Client: The target is a DUF2007 domain-containing protein from Hyphomicrobiales, with this sequence: MEIIARVPDATLARSLIVALRAYGFHPEDAQDGGLPGITDPIFGRGVPIRVPEEEAEDCRVLAAELLKEMQAR

The starting nanobody is: QVQLVESGGGLVRPGGSLRLSCAASGSISNLLAMGWYRQAPGKQRELVARIFQAGTINYADSVKGRFTISRDNAKNAVYLQMNSLKPEDTAVYYCNAESSKNLSVDYWGQGTQVTVSS

Here is the predicted structure of the unmutated complex.
């Protein structure tokens, strides 16, 4: 498994995972990898999104574009 | 703008094989994926196979083990090798390309007829 994105909150992470699965990728379920209640870039690194290594390069490109669209408003 | 040109369709008996080709031209540096969809009369268009830029591949369950998608990056082309063809594979097959710059933008070819009939 390889981390292909880190996102600031669990709601965005779940949305990204659903979209990635719709494109046929196999992300793991989201889990907060930081301390409870902390998601800032110094102590918590946000929610990691993991996929199998063999799909990581393509999935990273797609995730970046999906996040741009999801965060555009 | 991306132009897609399909070829390789035709009439074949059950159990036969065909190879579809799709050549892409134009602004192709920003493509996320290329692939094949098909539409039989009275049915919705469905994904058959898709290949992403780094080689990740998706197949519809109904074609797994029988169809193989491949890509030639030098020619900006994708191919669909269709083996063990069945009458239910009869459809118009469309080449598709998906933009990495705008996920709501798809490019489509004109389609090529595949007919599997005894």
């Amino acid at each position: 498994m390889e981390i292909i994105a880190r996102v600031p909150d669990a709601t965005l992470a779940r949305s990204l995972i659903v979209a990635l699965r719709a494109y046929g990728f196999h992300p793991e379920d989201a889990q907060d990898g930081g301390l409870p209640g902390i998601t800032d870039p110094i102590f918590g690194r946000g929610v990691p999104i993991r996929v199998p290594e063999e799909e990581a390069e393509d999935c990273r490109v797609l995730a970046a574009e999906l996040l741009k669209e999801m965060q555009a408003r | 703008q991306v132009q897609l040109v399909e070829s390789g369709g035709g009439l074949v008996r059950p159990g036969g094989s065909l190879r579809l080709s799709c050549a892409a031209s134009g602004s192709i540096s920003n493509l996320l994926a290329m692939g094949w969809y098909r539409q039989a009369p009275g049915k919705q268009r469905e994904l058959v196979a898709r290949i992403f830029q780094a080689g990740t591949i998706n197949y519809a369950d109904s074609v797994k083990g029988r169809f193989t998608i491949s890509r030639d990056n030098a020619k900006n082309a994708v191919y669909l090798q269709m083996n063990s063809l069945k009458p239910e594979d009869t459809a118009v097959y469309y080449c598709n390309a998906e933009s990495s710059k705008n996920l709501s933008v798809d490019y489509w070819g004109q389609g090529t007829q595949v007919t599997v009939s005894s």

How does it sit?

Consultant: Structures and binding outcomes here are all computed, not measured, and numbering is sequential along each chain. The binder's CDR2 wraps around the target's Asp58, hydrogen-bonding to it through the backbone of residues 53 to 56. From CDR3, Leu103 lies along a target helix and Glu98 reaches the target's Tyr23.

Client: What does mutating the binder's glutamate 98 to arginine do?

Consultant: Glu98 leans on and hydrogen-bonds to the target's Tyr23. The mutation is expected to enhance affinity, so this becomes the parent sequence. Arginine keeps the bond, and the binder's Asn58 gains one to the target's Gly24 backbone. Positive charge probably suits this acidic surface.

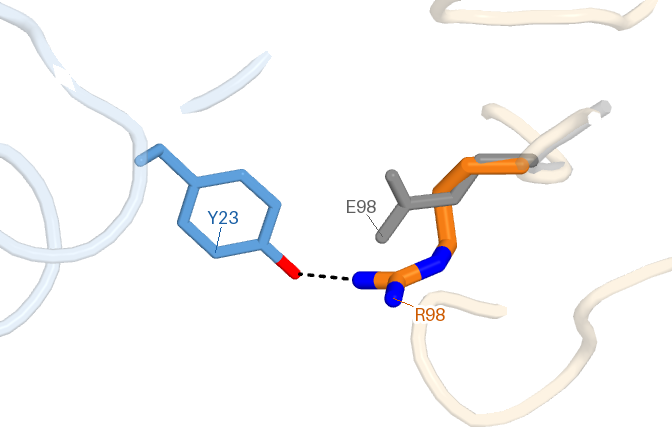
Glutamate 98 to arginine beside Tyr23, with the old side chain gray, the new one orange and target residues blue. Here and below, any dashes link polar atoms that lie close in one sampled model; the description keeps to bonds found in a majority of the models.

Client: And alanine 54 to phenylalanine with glycine 55 to valine?

Consultant: Both CDR2 backbones bond to the target's Asp58, and Ala54 touches its Glu57. The mutant ranks far worse, with no reliable placement on the target. Larger side chains may distort this turn.

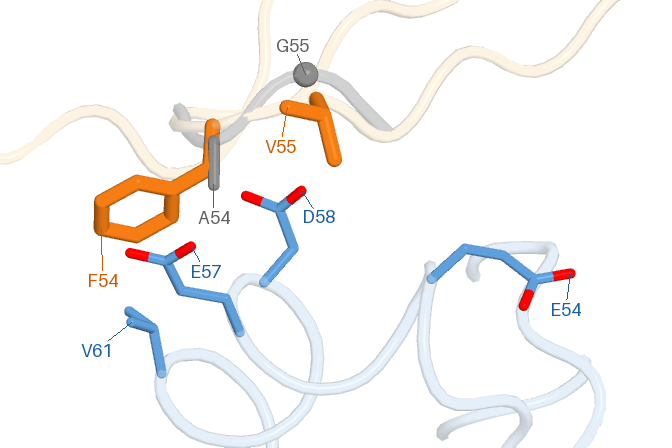
Alanine 54 to phenylalanine and glycine 55 to valine, near the target's Glu57 and Asp58.

Client: What about lysine 101 to serine?

Consultant: Lys101, in CDR3, only grazes the target's Glu65. Predicted binding is essentially unchanged, so the parent stays. Serine is just as peripheral, suggesting the position contributes little.

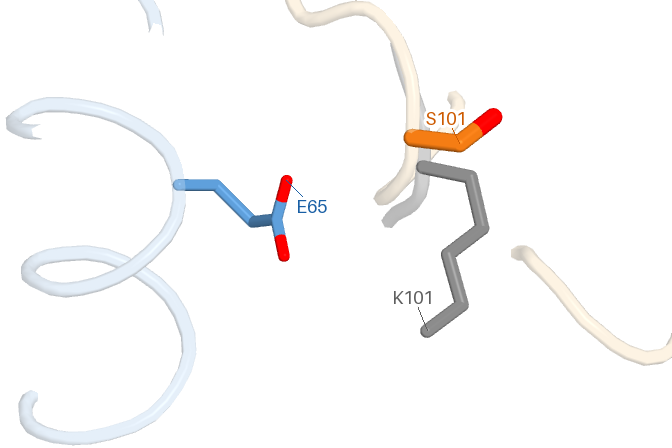
Lysine 101 to serine, near the target's Glu65.

Client: Arginine 50 to serine, with serine 100 to arginine?

Consultant: Arg50 bonds to the target's Tyr23 backbone, while Ser100 skims its Glu65. This is a poorer predicted binder. Arg100 reaches the target's Val61 and Glu65, but Ser50 falls out of contact, and the binder's Asn58 shifts its bond from Gly24 to Tyr23. Losing Arg50 may outweigh any gain.

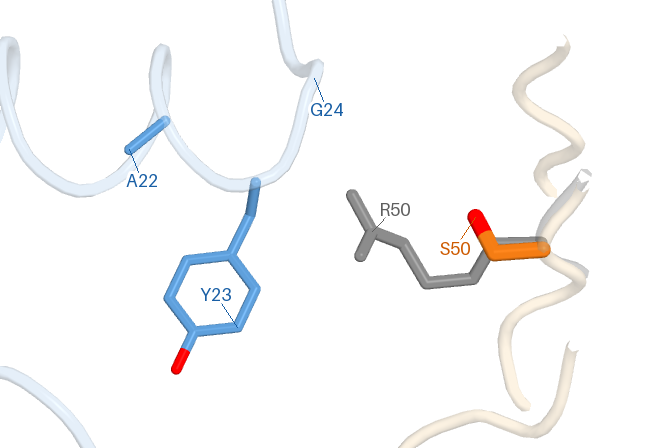
Arginine 50 to serine, near the target's Ala22, Tyr23 and Gly24.

Client: Alanine 54 to methionine and glycine 55 to tyrosine?

Consultant: These again are the turn residues holding the target's Asp58. Predicted binding is weaker. Both backbone bonds survive and Met54 adds contact with Asp58, so the contacts don't explain it. The turn may need glycine's flexibility.

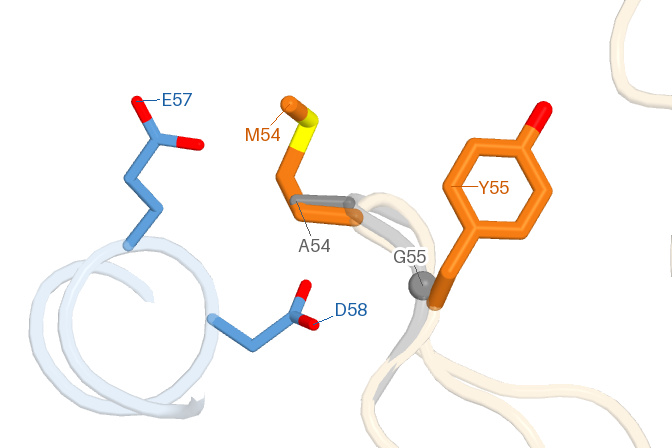
Alanine 54 to methionine and glycine 55 to tyrosine, by the target's Glu57 and Asp58.

Client: How does leucine 103 to methionine fare?

Consultant: Leu103 rests against the target's Leu62, Glu65, Leu66 and Glu69. The mutant ranks worse, although methionine keeps those neighbors and adds Tyr23. Perhaps branched leucine fits more snugly than a flexible chain.

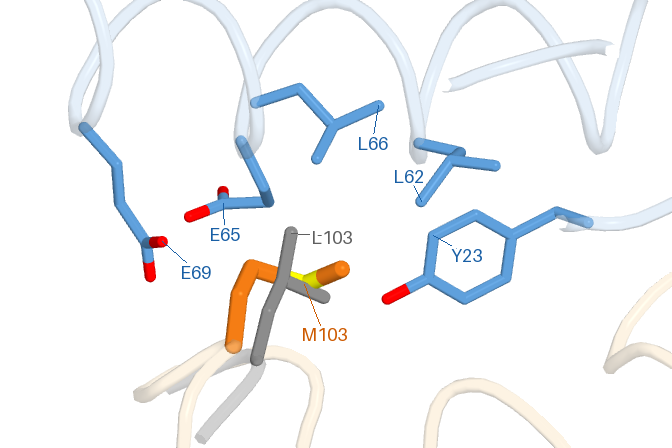
Leucine 103 to methionine, among the target's Tyr23, Leu62, Glu65, Leu66 and Glu69.

Client: Phenylalanine 52 to tyrosine, with serine 100 to arginine?

Consultant: Phe52 nestles against the target's Tyr23, Phe25 and Asp58, and Ser100 hardly reaches its Glu65. Predicted binding is stronger, and both mutations enter the parent sequence. Tyr52 keeps the ring against Phe25 and Asp58 and bonds to the Tyr23 backbone, while Arg100 meets the target's Val61. The added hydroxyl plausibly helps, but either mutation could be responsible.

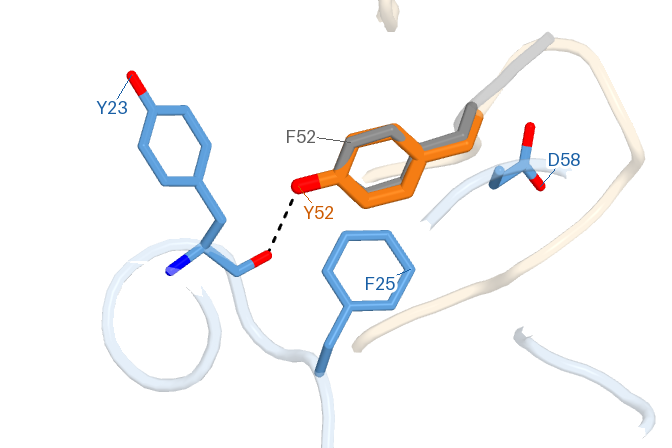
Phenylalanine 52 to tyrosine, with the target's Tyr23, Phe25 and Asp58.

Client: Threonine 56 to tyrosine, with lysine 101 to serine?

Consultant: Thr56 touches the target's Phe25 and Glu55, and its hydroxyl bonds to Asp58; Lys101 is marginal. The mutant ranks about level, and neither mutation is kept. Tyr56 gives up the side-chain bond to Asp58 for bonds to the target's His26 and Gly24 backbone, possibly an even trade.

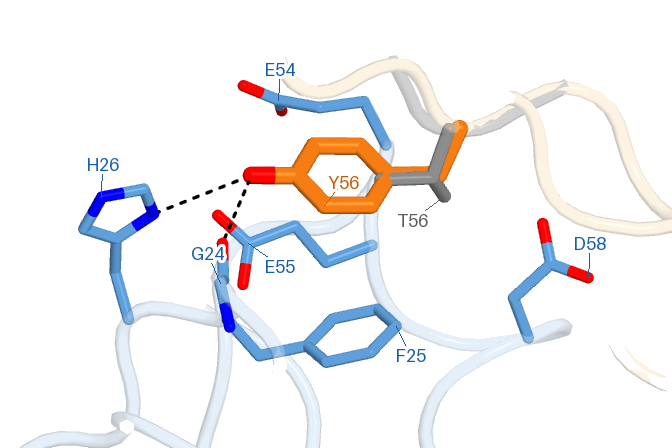
Threonine 56 to tyrosine, near the target's Gly24, Phe25, His26, Glu55 and Asp58.

Client: And alanine 33 to isoleucine with threonine 56 to tyrosine?

Consultant: Ala33, in CDR1, makes no lasting contact, and Thr56 sits as before. This is a better predicted binder and the new parent sequence. Ile33 and Arg50 now press against the target's Tyr23, Tyr56 bonds to its Gly24, His26 and Glu55, and Arg100 forms a salt bridge with its Glu65. Since Tyr56 brought no gain alongside Ser101, isoleucine filling space beside Tyr23 is the likelier cause, though the two may cooperate.

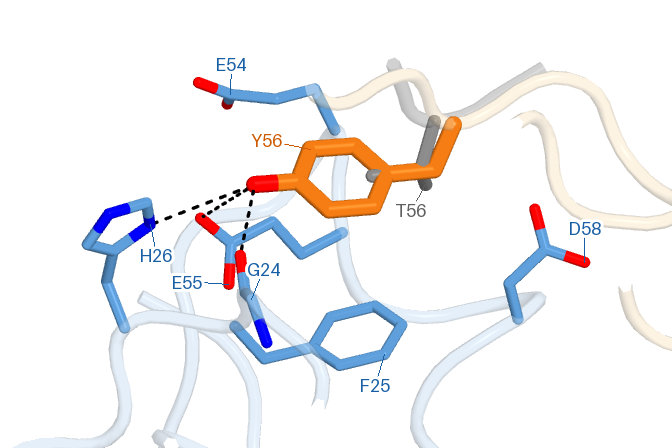
Threonine 56 to tyrosine, with the target's Gly24, Phe25, His26, Glu55 and Asp58.

Client: What about tyrosine 56 to glutamine?

Consultant: Tyr56 lies against the target's Phe25 and bonds to Gly24, His26 and Glu55. The mutation is expected to reduce affinity sharply. Those bonds vanish, and Arg50 loses Tyr23. Glutamine makes neither tyrosine's side-chain bonds nor threonine's, which may explain the drop.

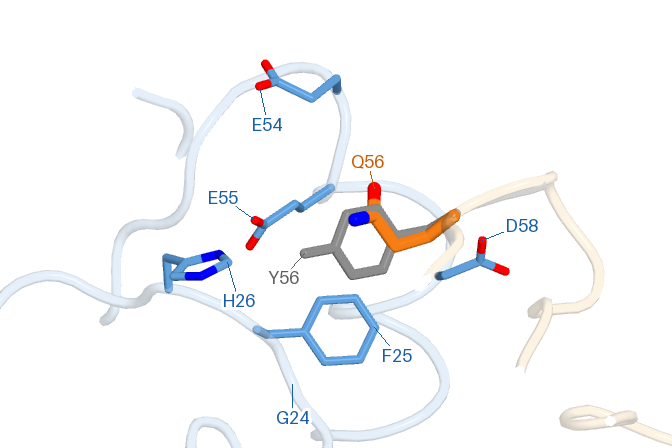
Tyrosine 56 to glutamine, near the target's Gly24, Phe25, His26 and Glu55.

Client: The binder's asparagine 58 to glutamine?

Consultant: Asn58 touches the target's Gly24 and bonds to its backbone. Predicted binding is much weaker. Glutamine bonds to both the Gly24 and Tyr23 backbones, yet Arg50 loses its contact with Tyr23. The longer chain may disturb its neighbors, so an extra hydrogen bond need not help.

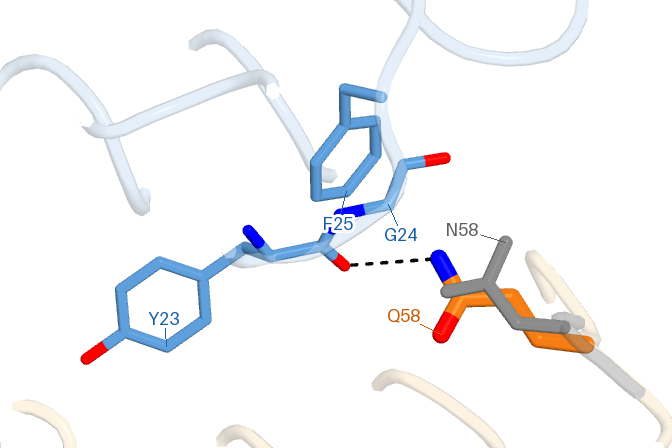
Asparagine 58 to glutamine, beside the target's Tyr23, Gly24 and Phe25.

Client: Isoleucine 33 to leucine and arginine 50 to tyrosine?

Consultant: Both residues sit against the target's Tyr23. The mutant ranks far worse. Tyr50 bonds to that residue's backbone, but Leu33 loses contact and the binder's Asn58 lets go of Gly24. The fit here seems sensitive to shape, though neither mutation can be singled out.

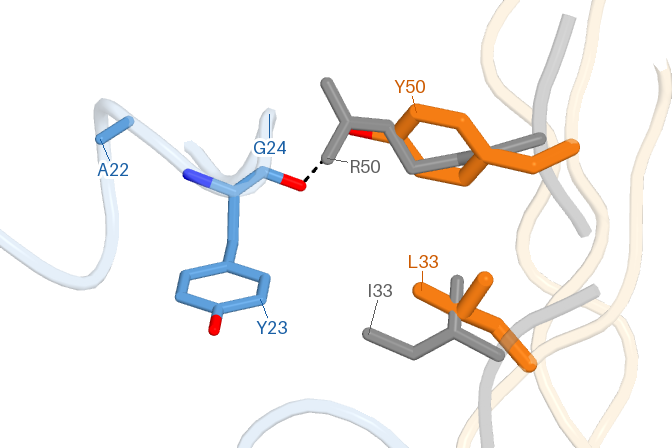
Arginine 50 to tyrosine and isoleucine 33 to leucine, near the target's Ala22, Tyr23 and Gly24.

Client: Asparagine 58 to proline, with leucine 103 to tyrosine?

Consultant: Asn58 holds the target's Gly24, and Leu103 covers its Leu62, Glu65 and Leu66. This is a much poorer predicted binder. Proline cannot donate a hydrogen bond and loses contact, while Tyr103 leaves Leu62 and Glu65 for Ala19 and Tyr23. Disturbing both anchors apparently shifts the binder.

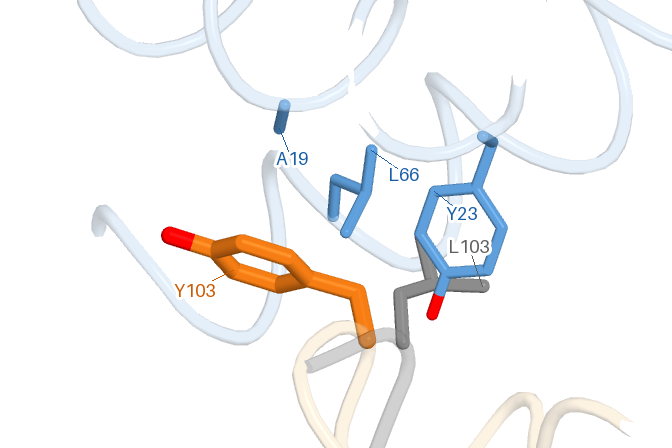
Leucine 103 to tyrosine by the target's Ala19, Tyr23 and Leu66, with the old binder laid onto the new pose.

Client: Leucine 32 to tyrosine and tyrosine 52 to asparagine?

Consultant: Leu32 meets the target's Val61 and Leu62, while Tyr52 spans its Tyr23, Phe25 and Asp58. Predicted binding is far weaker, and no dependable pose emerges. Crowding at 32, a missing ring at 52, or both could be the cause.

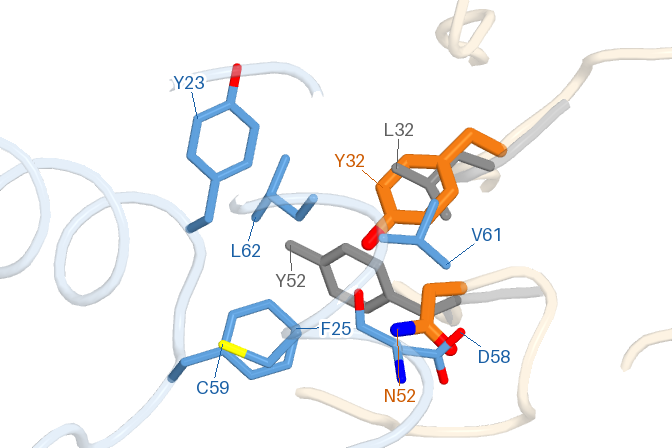
Leucine 32 to tyrosine and tyrosine 52 to asparagine, overlaid on the earlier pose near the target's Tyr23, Phe25, Val61 and Leu62.

Client: Asparagine 30 to aspartate, with glutamine 53 to lysine?

Consultant: Asn30 has no persistent contact, and Gln53 bonds to the target's Asp58 through its backbone. The pair is expected to enhance affinity and joins the parent sequence. The contacts stay the same and offer no explanation. Lysine may benefit from the acidic surroundings, but its effect is not isolated.

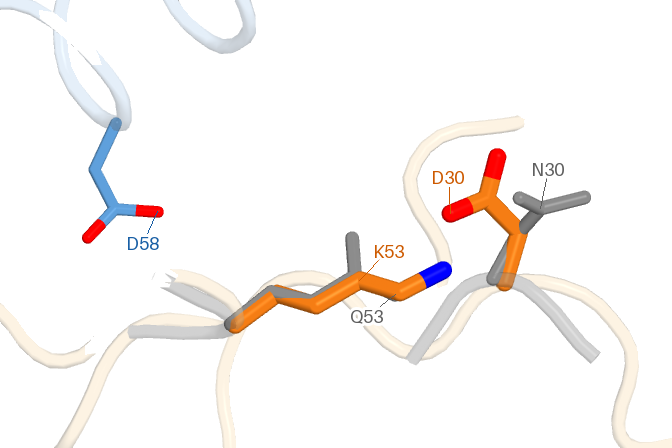
Glutamine 53 to lysine and asparagine 30 to aspartate, shown with the target's Asp58.

Client: And alanine 54 to histidine?

Consultant: Ala54 touches the target's Glu57, and its backbone bonds to Asp58. Predicted binding is about the same, so alanine stays. Histidine adds a side-chain bond to Asp58 without evident benefit. Since a ring is tolerated here, the earlier double mutants in this turn probably suffer more from losing Gly55.

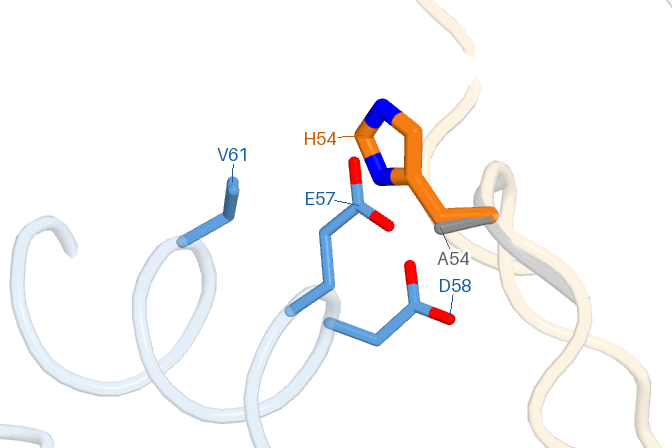
Alanine 54 to histidine, near the target's Glu57, Asp58 and Val61.

Client: Which design is best overall?

Consultant: The one carrying Asp30, Ile33, Tyr52, Lys53, Tyr56, Arg98 and Arg100. It ranks far better than the start, with a confidently predicted interface: QVQLVESGGGLVRPGGSLRLSCAASGSISDLLIMGWYRQAPGKQRELVARIYKAGYINYADSVKGRFTISRDNAKNAVYLQMNSLKPEDTAVYYCNARSRKNLSVDYWGQGTQVTVSS

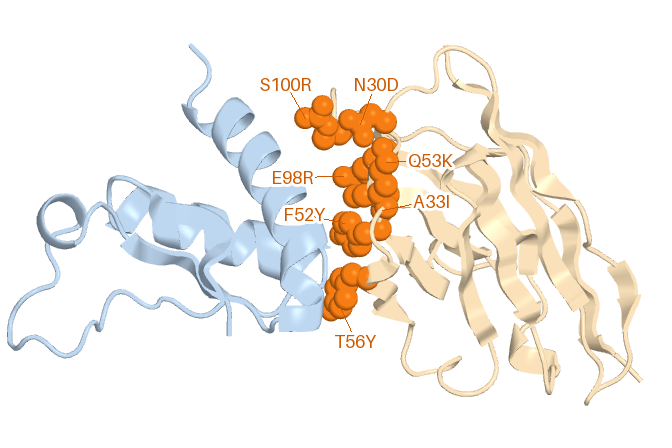
The final complex, with the target pale blue, the binder pale orange and side chains that differ from the start as orange spheres.

Client: So what does this target want from a binder?

Consultant: The predictions favor a CDR2 turn that offers its backbone to the target's Asp58, with glycine at 55. They favor tyrosines at 52 and 56 against the target's Phe25, and the binder's short Asn58 bonding to Gly24. The target's Tyr23 is best surrounded by Ile33, Arg50 and Arg98, and its hydrophobic patch around Leu62 by leucines at 32 and 103. Positive charge at 98, and possibly at 53 and 100, appears to suit the acidic surface, while 101 matters little.

They disfavor glutamine at 56 or 58, methionine at 103, and the paired mutations that remove Gly55, Arg50 or the ring at 52. Added contacts alone are a poor guide, since even similar side chains can upset the modelled fit.